# An antibody Fv against an Mrr-like domain

The target is a bacterial protein containing the N-terminal domain characteristic of Mrr-like restriction proteins. Its site is rich in arginine and takes in two loops, a short stretch of strand and a helical face.

Target sequence: MYPAYEEIQKPFLKEIIRRGGRTRPSDRNENGLSMYDALADYFNLSKEAREMTIYENGKARFKWHNMVRWVRNDCRKNGYLVSPSRHGIWEISEYGKRICK

Starting Fv: VH: EVQLQESGPSLVKPSQTLSLTCSVTGDSVAEEYWSWIRKFPGNKLEYMGYINYKGGPAYHPSLKSRISITRDTSKNQYYLQLNSVTTEDTATYYCASEDLDVWGAGTTVTVSS VL: DIVLTQSPATLSVTPGDSVSLSCRASQSVFDDLHWYQQKSHESPRLLIKYANQLESGIPSRFSGSGSGTDFTLSINSVETEDFGMYFCQQSDDEPFTFGGGTKLEIK

Modelled complex:
Amino acid sequence: MYPAYEEIQKPFLKEIIRRGGRTRPSDRNENGLSMYDALADYFNLSKEAREMTIYENGKARFKWHNMVRWVRNDCRKNGYLVSPSRHGIWEISEYGKRICK
Amino acid sequence: EVQLQESGPSLVKPSQTLSLTCSVTGDSVAEEYWSWIRKFPGNKLEYMGYINYKGGPAYHPSLKSRISITRDTSKNQYYLQLNSVTTEDTATYYCASEDLDVWGAGTTVTVSS
Amino acid sequence: DIVLTQSPATLSVTPGDSVSLSCRASQSVFDDLHWYQQKSHESPRLLIKYANQLESGIPSRFSGSGSGTDFTLSINSVETEDFGMYFCQQSDDEPFTFGGGTKLEIK
């Protein structure tokens, strides 16, 4: 159903690279896809998987979006993304580019 | 030094289109993300949307059917258009830089018959 | 949408007091939480970025702490120019959202 977190990391970084190295998640790529939708297509997620919701403190959000946000956070901690970021911007670091070669 | 200034009408009738301009100096509209935010009576702030450095907009889901954010890089300006306004759209409208660290002075728009 | 809940709604203090303002997020925003001040007739002013990073030009009596869902803005020895509205804002998930604000007023 969902890929493992570690399986998401490299496709996640590569999609940022394809967009020129920096993006907000809602920005559309050349195929009109957000970061979330581009990665969902990469992993061939079903409609059910994309729409599955989770609740935290009584507030709903998509499970897939939450998984990608945690991958982003891990990438920041590992130095693959610029940290601190510009507001809401996911930006690959030079180190992040190297691990994707 | 980056400066932003909103301009547009202060009074708009219900069902009309609200159109605002943000003029940017000290930075390029073509190279950054640029935001629209509004503050309602009662101190509620709402992030309305942005335009990215490629000219692609993104919008708050509640506004998506009636909002448009565009730009003119030759004038170093970007624009807000909000269609079919109601009295609930009465607010002070701000433009703001990518990190929301530089804001315009704000322009108060009243929607009233 | 991520809901940011600020408390208290109003805080009445005497200059020289030290205060703490709370912001709680409906889900983790990691450290993507920022604090703004807005005085009457002015635009919002960024004070603290990324939970605890003081913005350039902001007095050191302001500080921020927290991560995940619970965040605090602290003002050590409030000055008369500090009275006004304080908002938290998250940039972790779109749409970006603001808290409802805390009014800091003179007692």
């Amino acid at each position: 159903m969902y890929p493992a977190y570690e399986e998401i990391q490299k496709p996640f970084l590569k999609e940022i690279i394809r967009r020129g190295g920096r993006t907000r998640p809602s920005d559309r790529n050349e195929n009109g896809l957000s970061m979330y939708d581009a990665l969902a297509d990469y992993f061939n997620l079903s409609k059910e998987a994309r729409e599955m919701t989770i609740y935290e403190n009584g507030k709903a959000r998509f499970k897939w979006h939450n998984m990608v946000r945690w991958v982003r956070n891990d990438c920041r901690k590992n130095g693959y993304l610029v940290s601190p970021s510009r507001h809401g911007i996911w930006e690959i670091s030079e180190y992040g580019k190297r691990i994707c070669k | 030094e980056v400066q932003l200034q909103e301009s547009g009408p202060s009074l708009v009738k219900p069902s009309q289109t609200l159109s605002l301009t943000c003029s940017v100096t000290g930075d390029s509209v073509a190279e950054e993300y640029w935001s629209w935010i509004r503050k309602f009576p009662g101190n509620k702030l709402e992030y309305m949307g942005y335009i990215n450095y490629k000219g692609g907009p993104a919008y708050h889901p509640s506004l998506k059917s009636r909002i448009s954010i565009t730009r003119d890089t030759s004038k170093n300006q970007y624009y807000l258009q909000l269609n079919s306004v109601t009295t609930e759209d009465t607010a002070t409208y701000y433009c703001a830089s990518e990190d929301l660290d530089v804001w315009g002075a704000g322009t108060t728009v009243t929607v009233s018959s | 949408d991520i809901v940011l809940t600020q408390s208290p709604a109003t805080l009445s203090v005497t200059p020289g007091d030290s205060v703490s303002l709370s912001c709680r997020a409906s889900q983790s925003v990691f450290d993507d939480l920022h604090w703004y001040q807005q005085k009457s007739h002015e635009s919002p002013r960024l004070l603290i970025k990324y939970a605890n990073q003081l913005e350039s030009g902001i007095p050191s009596r302001f500080s921020g702490s927290g991560s995940g869902t619970d965040f605090t803005l602290s003002i050590n020895s409030v000055e008369t120019e500090d009275f006004g509205m304080y908002f938290c804002q998250q940039s972790d998930d779109e749409p970006f959202t603001f808290g409802g604000g805390t009014k800091l007023e003179i007692k």

Structures and outcomes here are computed, not measured, so every statement about binding is a prediction from a modeled interface. Numbering is sequential along each chain. Antibody residues carry VH or VL, and unmarked residues belong to the target. Each design is made from, and compared with, the best design so far.

## CDR-L1 and CDR-H2

What happens when VL S28G removes a side chain from CDR-L1? The design is predicted to bind better. Serine and glycine make the same backbone hydrogen bond to Arg69, so the contacts do not explain the gain, though glycine's flexibility may help the loop settle. The mutation is carried forward.

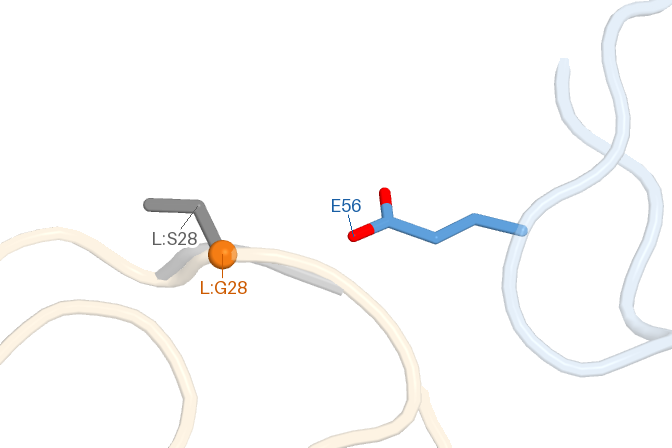
VL S28G near Glu56, with the old side chain in gray, the new one in orange and target residues in blue. The close-ups each come from a single predicted structure, whose polar contacts are dashed; only those that persist from model to model count as bonds in the text.

How does VH Y53F, in CDR-H2, compare? Predicted binding is essentially unchanged. Either ring rests against Arg22, suggesting that the hydroxyl adds little at this stage. The tyrosine stays.

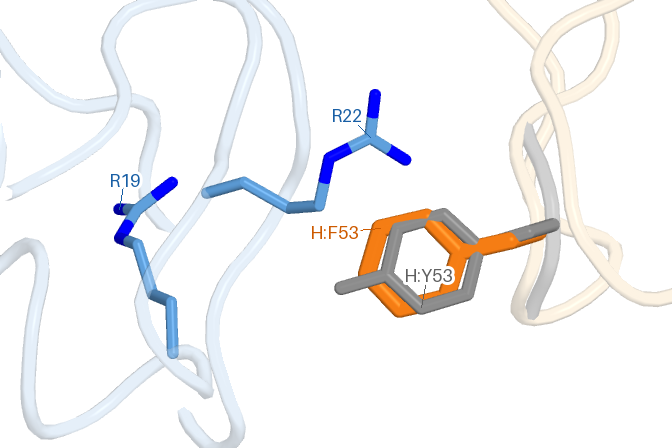
VH Y53F with Arg19 and Arg22.

What about VH K54R/L100M, in CDR-H2 and CDR-H3? The pair is predicted to stabilize the complex. Arginine keeps lysine's hydrogen bond to the Arg19 backbone, and methionine lies against His87 as leucine does. VH Tyr53 now also bonds to the Arg19 backbone, while VH Asp99 loses some contact with His87. Neither mutation can be credited alone, and both are kept.

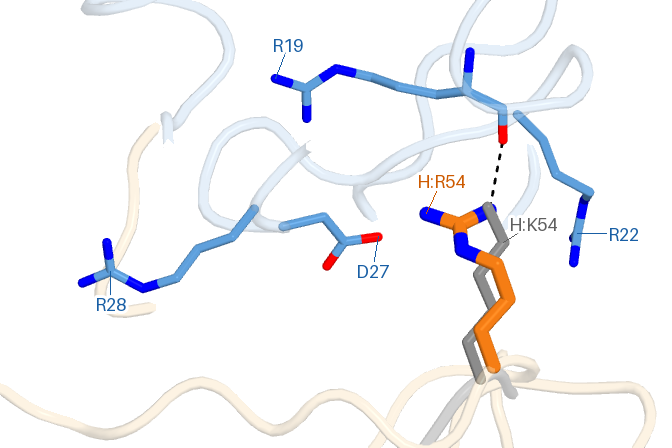
VH K54R with Arg19, Arg22, Asp27 and Arg28.

## The target's loops and helical face

What follows from VL Y50R/F96V, in CDR-L2 and CDR-L3? Predicted binding is much weaker. The tyrosine hydrogen-bonds to Ser85 and the Arg86 backbone, whereas arginine brings a positive charge up against Arg76. Valine is too short to keep phenylalanine's packing on Arg24, His87 and Gly88. Repulsion and lost packing could both contribute, and the pair is dropped.

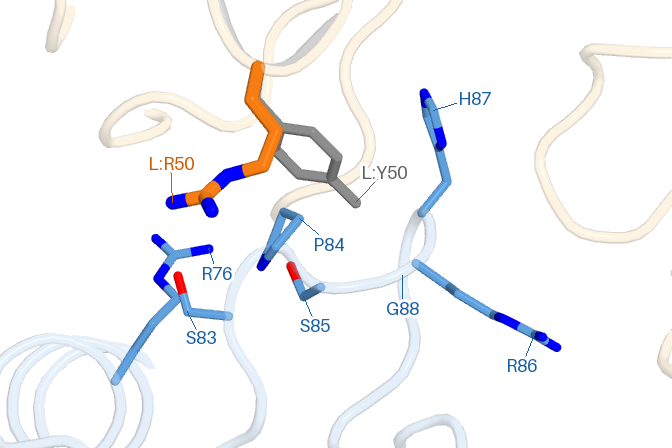
VL Y50R with Arg76 and the loop from Ser83 to Gly88.

And VH Y33F with VL D92T, in CDR-H1 and CDR-L3? This design is predicted to bind far worse. Phenylalanine still covers Arg24, Asp27 and Ile89, but it lacks the hydroxyl needed to bond to Asp27 and the Arg24 backbone. Threonine gives up a salt bridge to Arg69 and only grazes the target. New contacts elsewhere, including a salt bridge from VH Arg54 to Asp27, apparently cannot compensate.

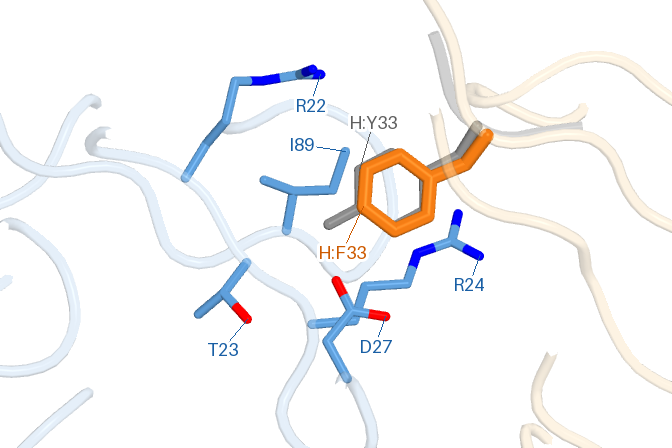
VH Y33F with Arg22, Thr23, Arg24, Asp27 and Ile89.

What does an acid do in CDR-L1, with VL F30E? It is predicted to destabilize the complex. Phenylalanine spreads across Arg69, Trp70 and Asn73 on the helix. Glutamate hydrogen-bonds to Asn73 but leaves the other two, and that lost packing probably outweighs the salt bridges gained by VL Asp32 and VL Asp92. A positive surface need not favor an acid at every position.

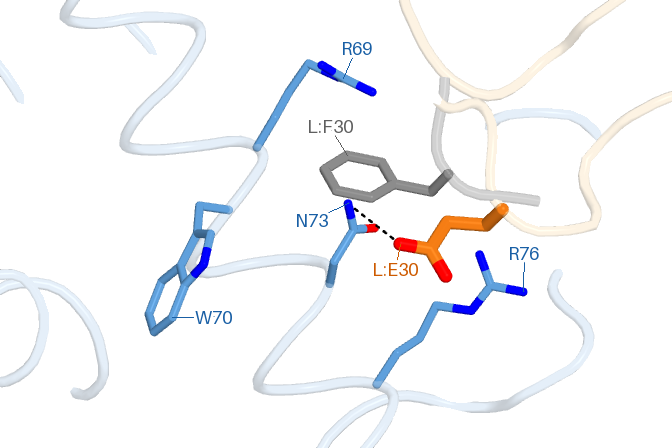
VL F30E with Arg69, Trp70, Asn73 and Arg76.

Does lengthening a CDR-H2 side chain, with VH A58Q, make a difference? Predicted binding stays about the same. Alanine scarcely reaches Ser26, while glutamine packs against it and bonds to its backbone. The cost of ordering a flexible polar side chain may cancel the benefit. Alanine is retained.

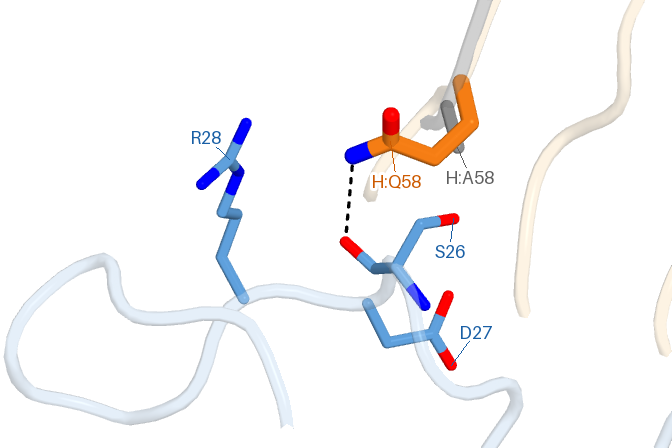
VH A58Q with Ser26, Asp27 and Arg28.

How does CDR-H3 respond to VH D99M? The design is predicted to bind much worse. Aspartate forms a salt bridge with Arg86, and its side chain bonds to the His87 backbone. Methionine still lies against Arg86 and bonds to His87 through its own backbone, but it has no charge to offer. This single mutation suggests that the carboxylate matters here.

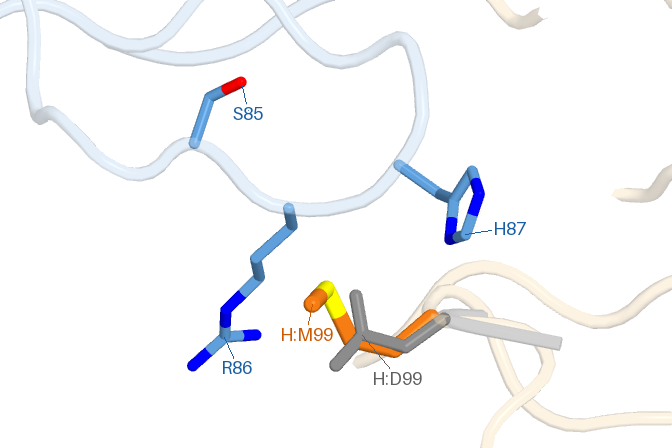
VH D99M with Ser85, Arg86 and His87.

## Around Arg19, Asp27 and Asn73

What comes of VH R54N with VL F30Y? Predicted binding is weaker. The shorter asparagine loses the bond to the Arg19 backbone and finds no lasting partner. Tyrosine, despite its ring, packs only on Asn73, and VL Gly28 loses its bond to Arg69. The hydroxyl may shift the ring out of place, but the two mutations' effects cannot be separated.

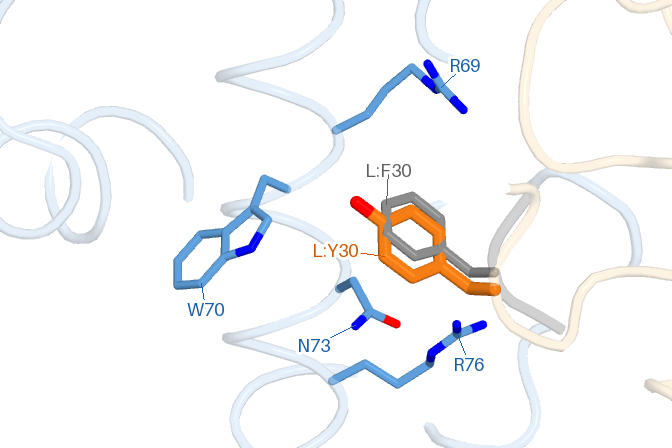
VL F30Y with Arg69, Trp70, Asn73 and Arg76.

What if one tyrosine leaves CDR-H1 and another enters CDR-L1, through VH Y33S and VL D31Y? The pair is predicted to destabilize the complex greatly. Serine has a hydroxyl but lacks the reach, so the contacts with Arg24, Asp27 and Ile89 disappear. The new tyrosine trades a salt bridge to Arg76 for packing on it and hydrogen bonds to Arg76 and Ser83. The loss of VH Tyr33 is the likelier cause, although it is never tested alone.

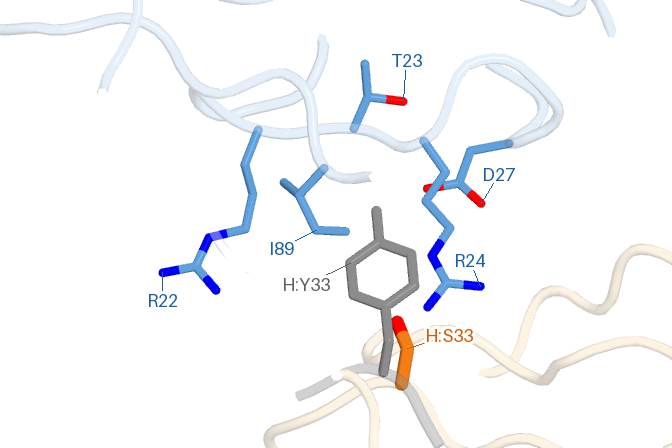
VH Y33S with Arg22, Thr23, Arg24, Asp27 and Ile89.

How does VL F30R/E94N, in CDR-L1 and CDR-L3, fare? It is predicted to bind far worse, and its position on the target is too uncertain for new contacts to be read. It gives up the phenylalanine on the helix and a glutamate that rests on Pro25 and bonds to Ser26. An added arginine near Arg69 could plausibly be repelled as well.

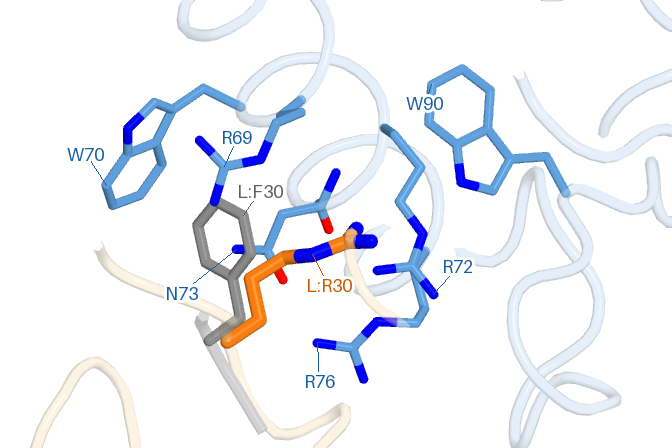
VL F30R, laid onto the earlier design's pose, with Arg69, Trp70, Arg72, Asn73, Arg76 and Trp90.

What does a smaller ring in CDR-H2, VH Y50H, bring? Predicted binding weakens. Like tyrosine, histidine packs on Arg24 and bonds to Asp27, and it even adds a hydrogen bond to Arg24. The local contacts do not account for the decline, though the larger ring may fill the space better.

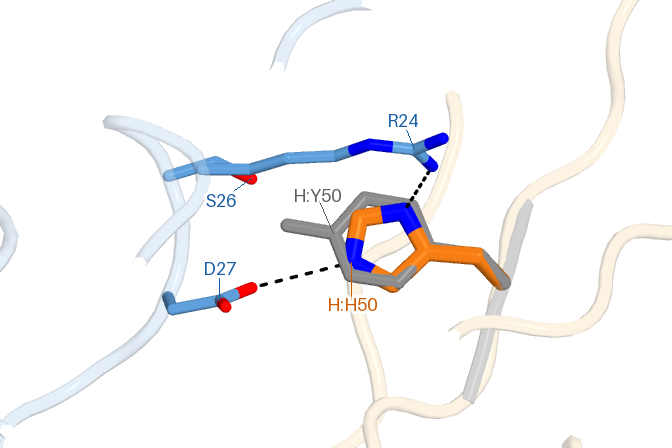
VH Y50H with Arg24, Ser26 and Asp27.

What of a small hydrophobic side chain, with VL F30V? Predicted binding is far weaker. Valine touches Asn73 but misses Arg69 and Trp70, and the backbone bond from VL Gly28 to Arg69 is lost too. Glutamate, tyrosine and valine all forfeit the same packing, which suggests that phenylalanine's particular fit counts for more than hydrophobicity alone.

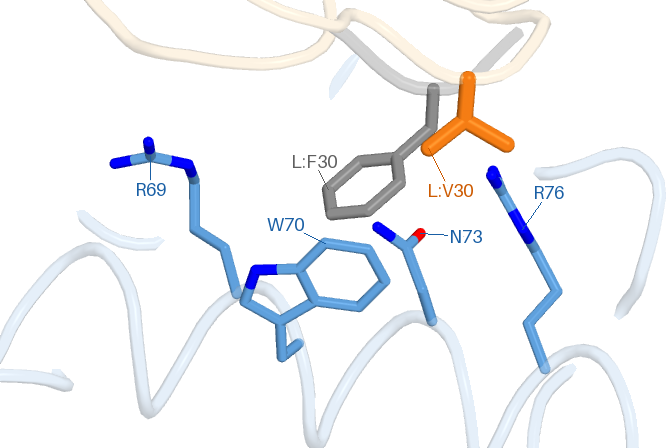
VL F30V with Arg69, Trp70, Asn73 and Arg76.

## Around Ser26, Arg86 and His87

What results from VH A58V with VL H34N, in CDR-H2 and CDR-L1? The design is predicted to bind better. Valine packs on Ser26, while asparagine largely withdraws from His87 and VL Gln89 packs there instead. VL Asp32 takes over the Arg76 salt bridge from VL Asp31. Since glutamine at VH 58 also reaches Ser26 with no clear benefit, that contact alone may not explain the gain. Both mutations are carried forward.

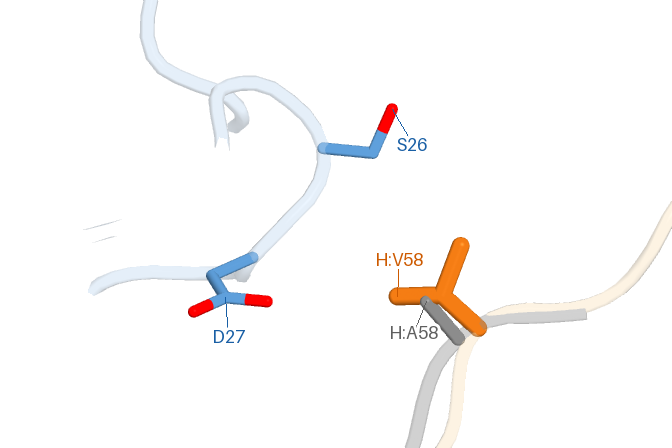
VH A58V with Ser26 and Asp27.

What is the effect of VH E98R with VL Y50A, in CDR-H3 and CDR-L2? They are predicted to destabilize the complex. Glutamate forms salt bridges with Arg22 and Arg86, whereas arginine confronts both with a like charge, although the backbone bond to Arg24 survives. Alanine loses the tyrosine's packing on Arg76 and Pro84 and its bond to Ser83. Either change could be costly, and neither is kept.

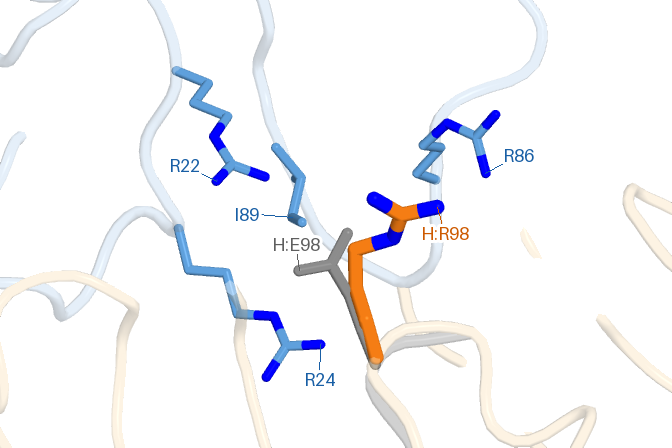
VH E98R with Arg22, Arg24, Arg86 and Ile89.

## What the target wants

The best design overall combines VH K54R/A58V/L100M with VL S28G/H34N. It is predicted to bind far better than the starting Fv, and its interface is modeled with confidence.

Final Fv: VH: EVQLQESGPSLVKPSQTLSLTCSVTGDSVAEEYWSWIRKFPGNKLEYMGYINYRGGPVYHPSLKSRISITRDTSKNQYYLQLNSVTTEDTATYYCASEDMDVWGAGTTVTVSS VL: DIVLTQSPATLSVTPGDSVSLSCRASQGVFDDLNWYQQKSHESPRLLIKYANQLESGIPSRFSGSGSGTDFTLSINSVETEDFGMYFCQQSDDEPFTFGGGTKLEIK

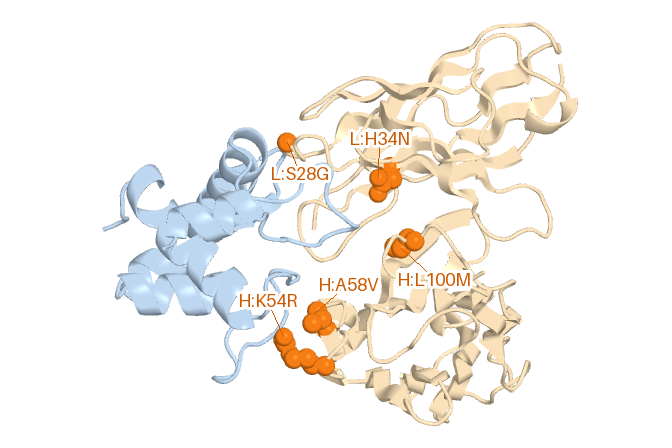
The final complex, with the target in pale blue, the Fv in pale orange and the side chains that differ from the start as orange spheres.

The predictions favor acids placed to meet the target's arginines: VH Glu32, VH Glu98 and VH Asp99 around Arg22 and Arg86, and VL Asp32, VL Asp92 and VL Asp93 facing Arg61, Arg69, Arg72 and Arg76. Of these, only VH Asp99 is tested alone.

They also favor well-fitted rings. VL 30 prefers phenylalanine across Arg69, Trp70 and Asn73, and VH 50 prefers tyrosine to histidine beside Arg24 and Asp27. Paired mutations give less direct support for VH Tyr33 on the same loop, and for VL Tyr50 and VL Phe96 along the loop that holds His87.

The predicted gains come from modest changes: glycine at VL 28, a long basic side chain at VH 54 together with methionine at VH 100, and valine at VH 58 together with asparagine at VL 34. The predictions argue against shrinking the central rings, removing the acids that face Arg86, or placing positive charge against Arg76 or Arg86, and they warn that an extra hydrogen bond need not mean a better design.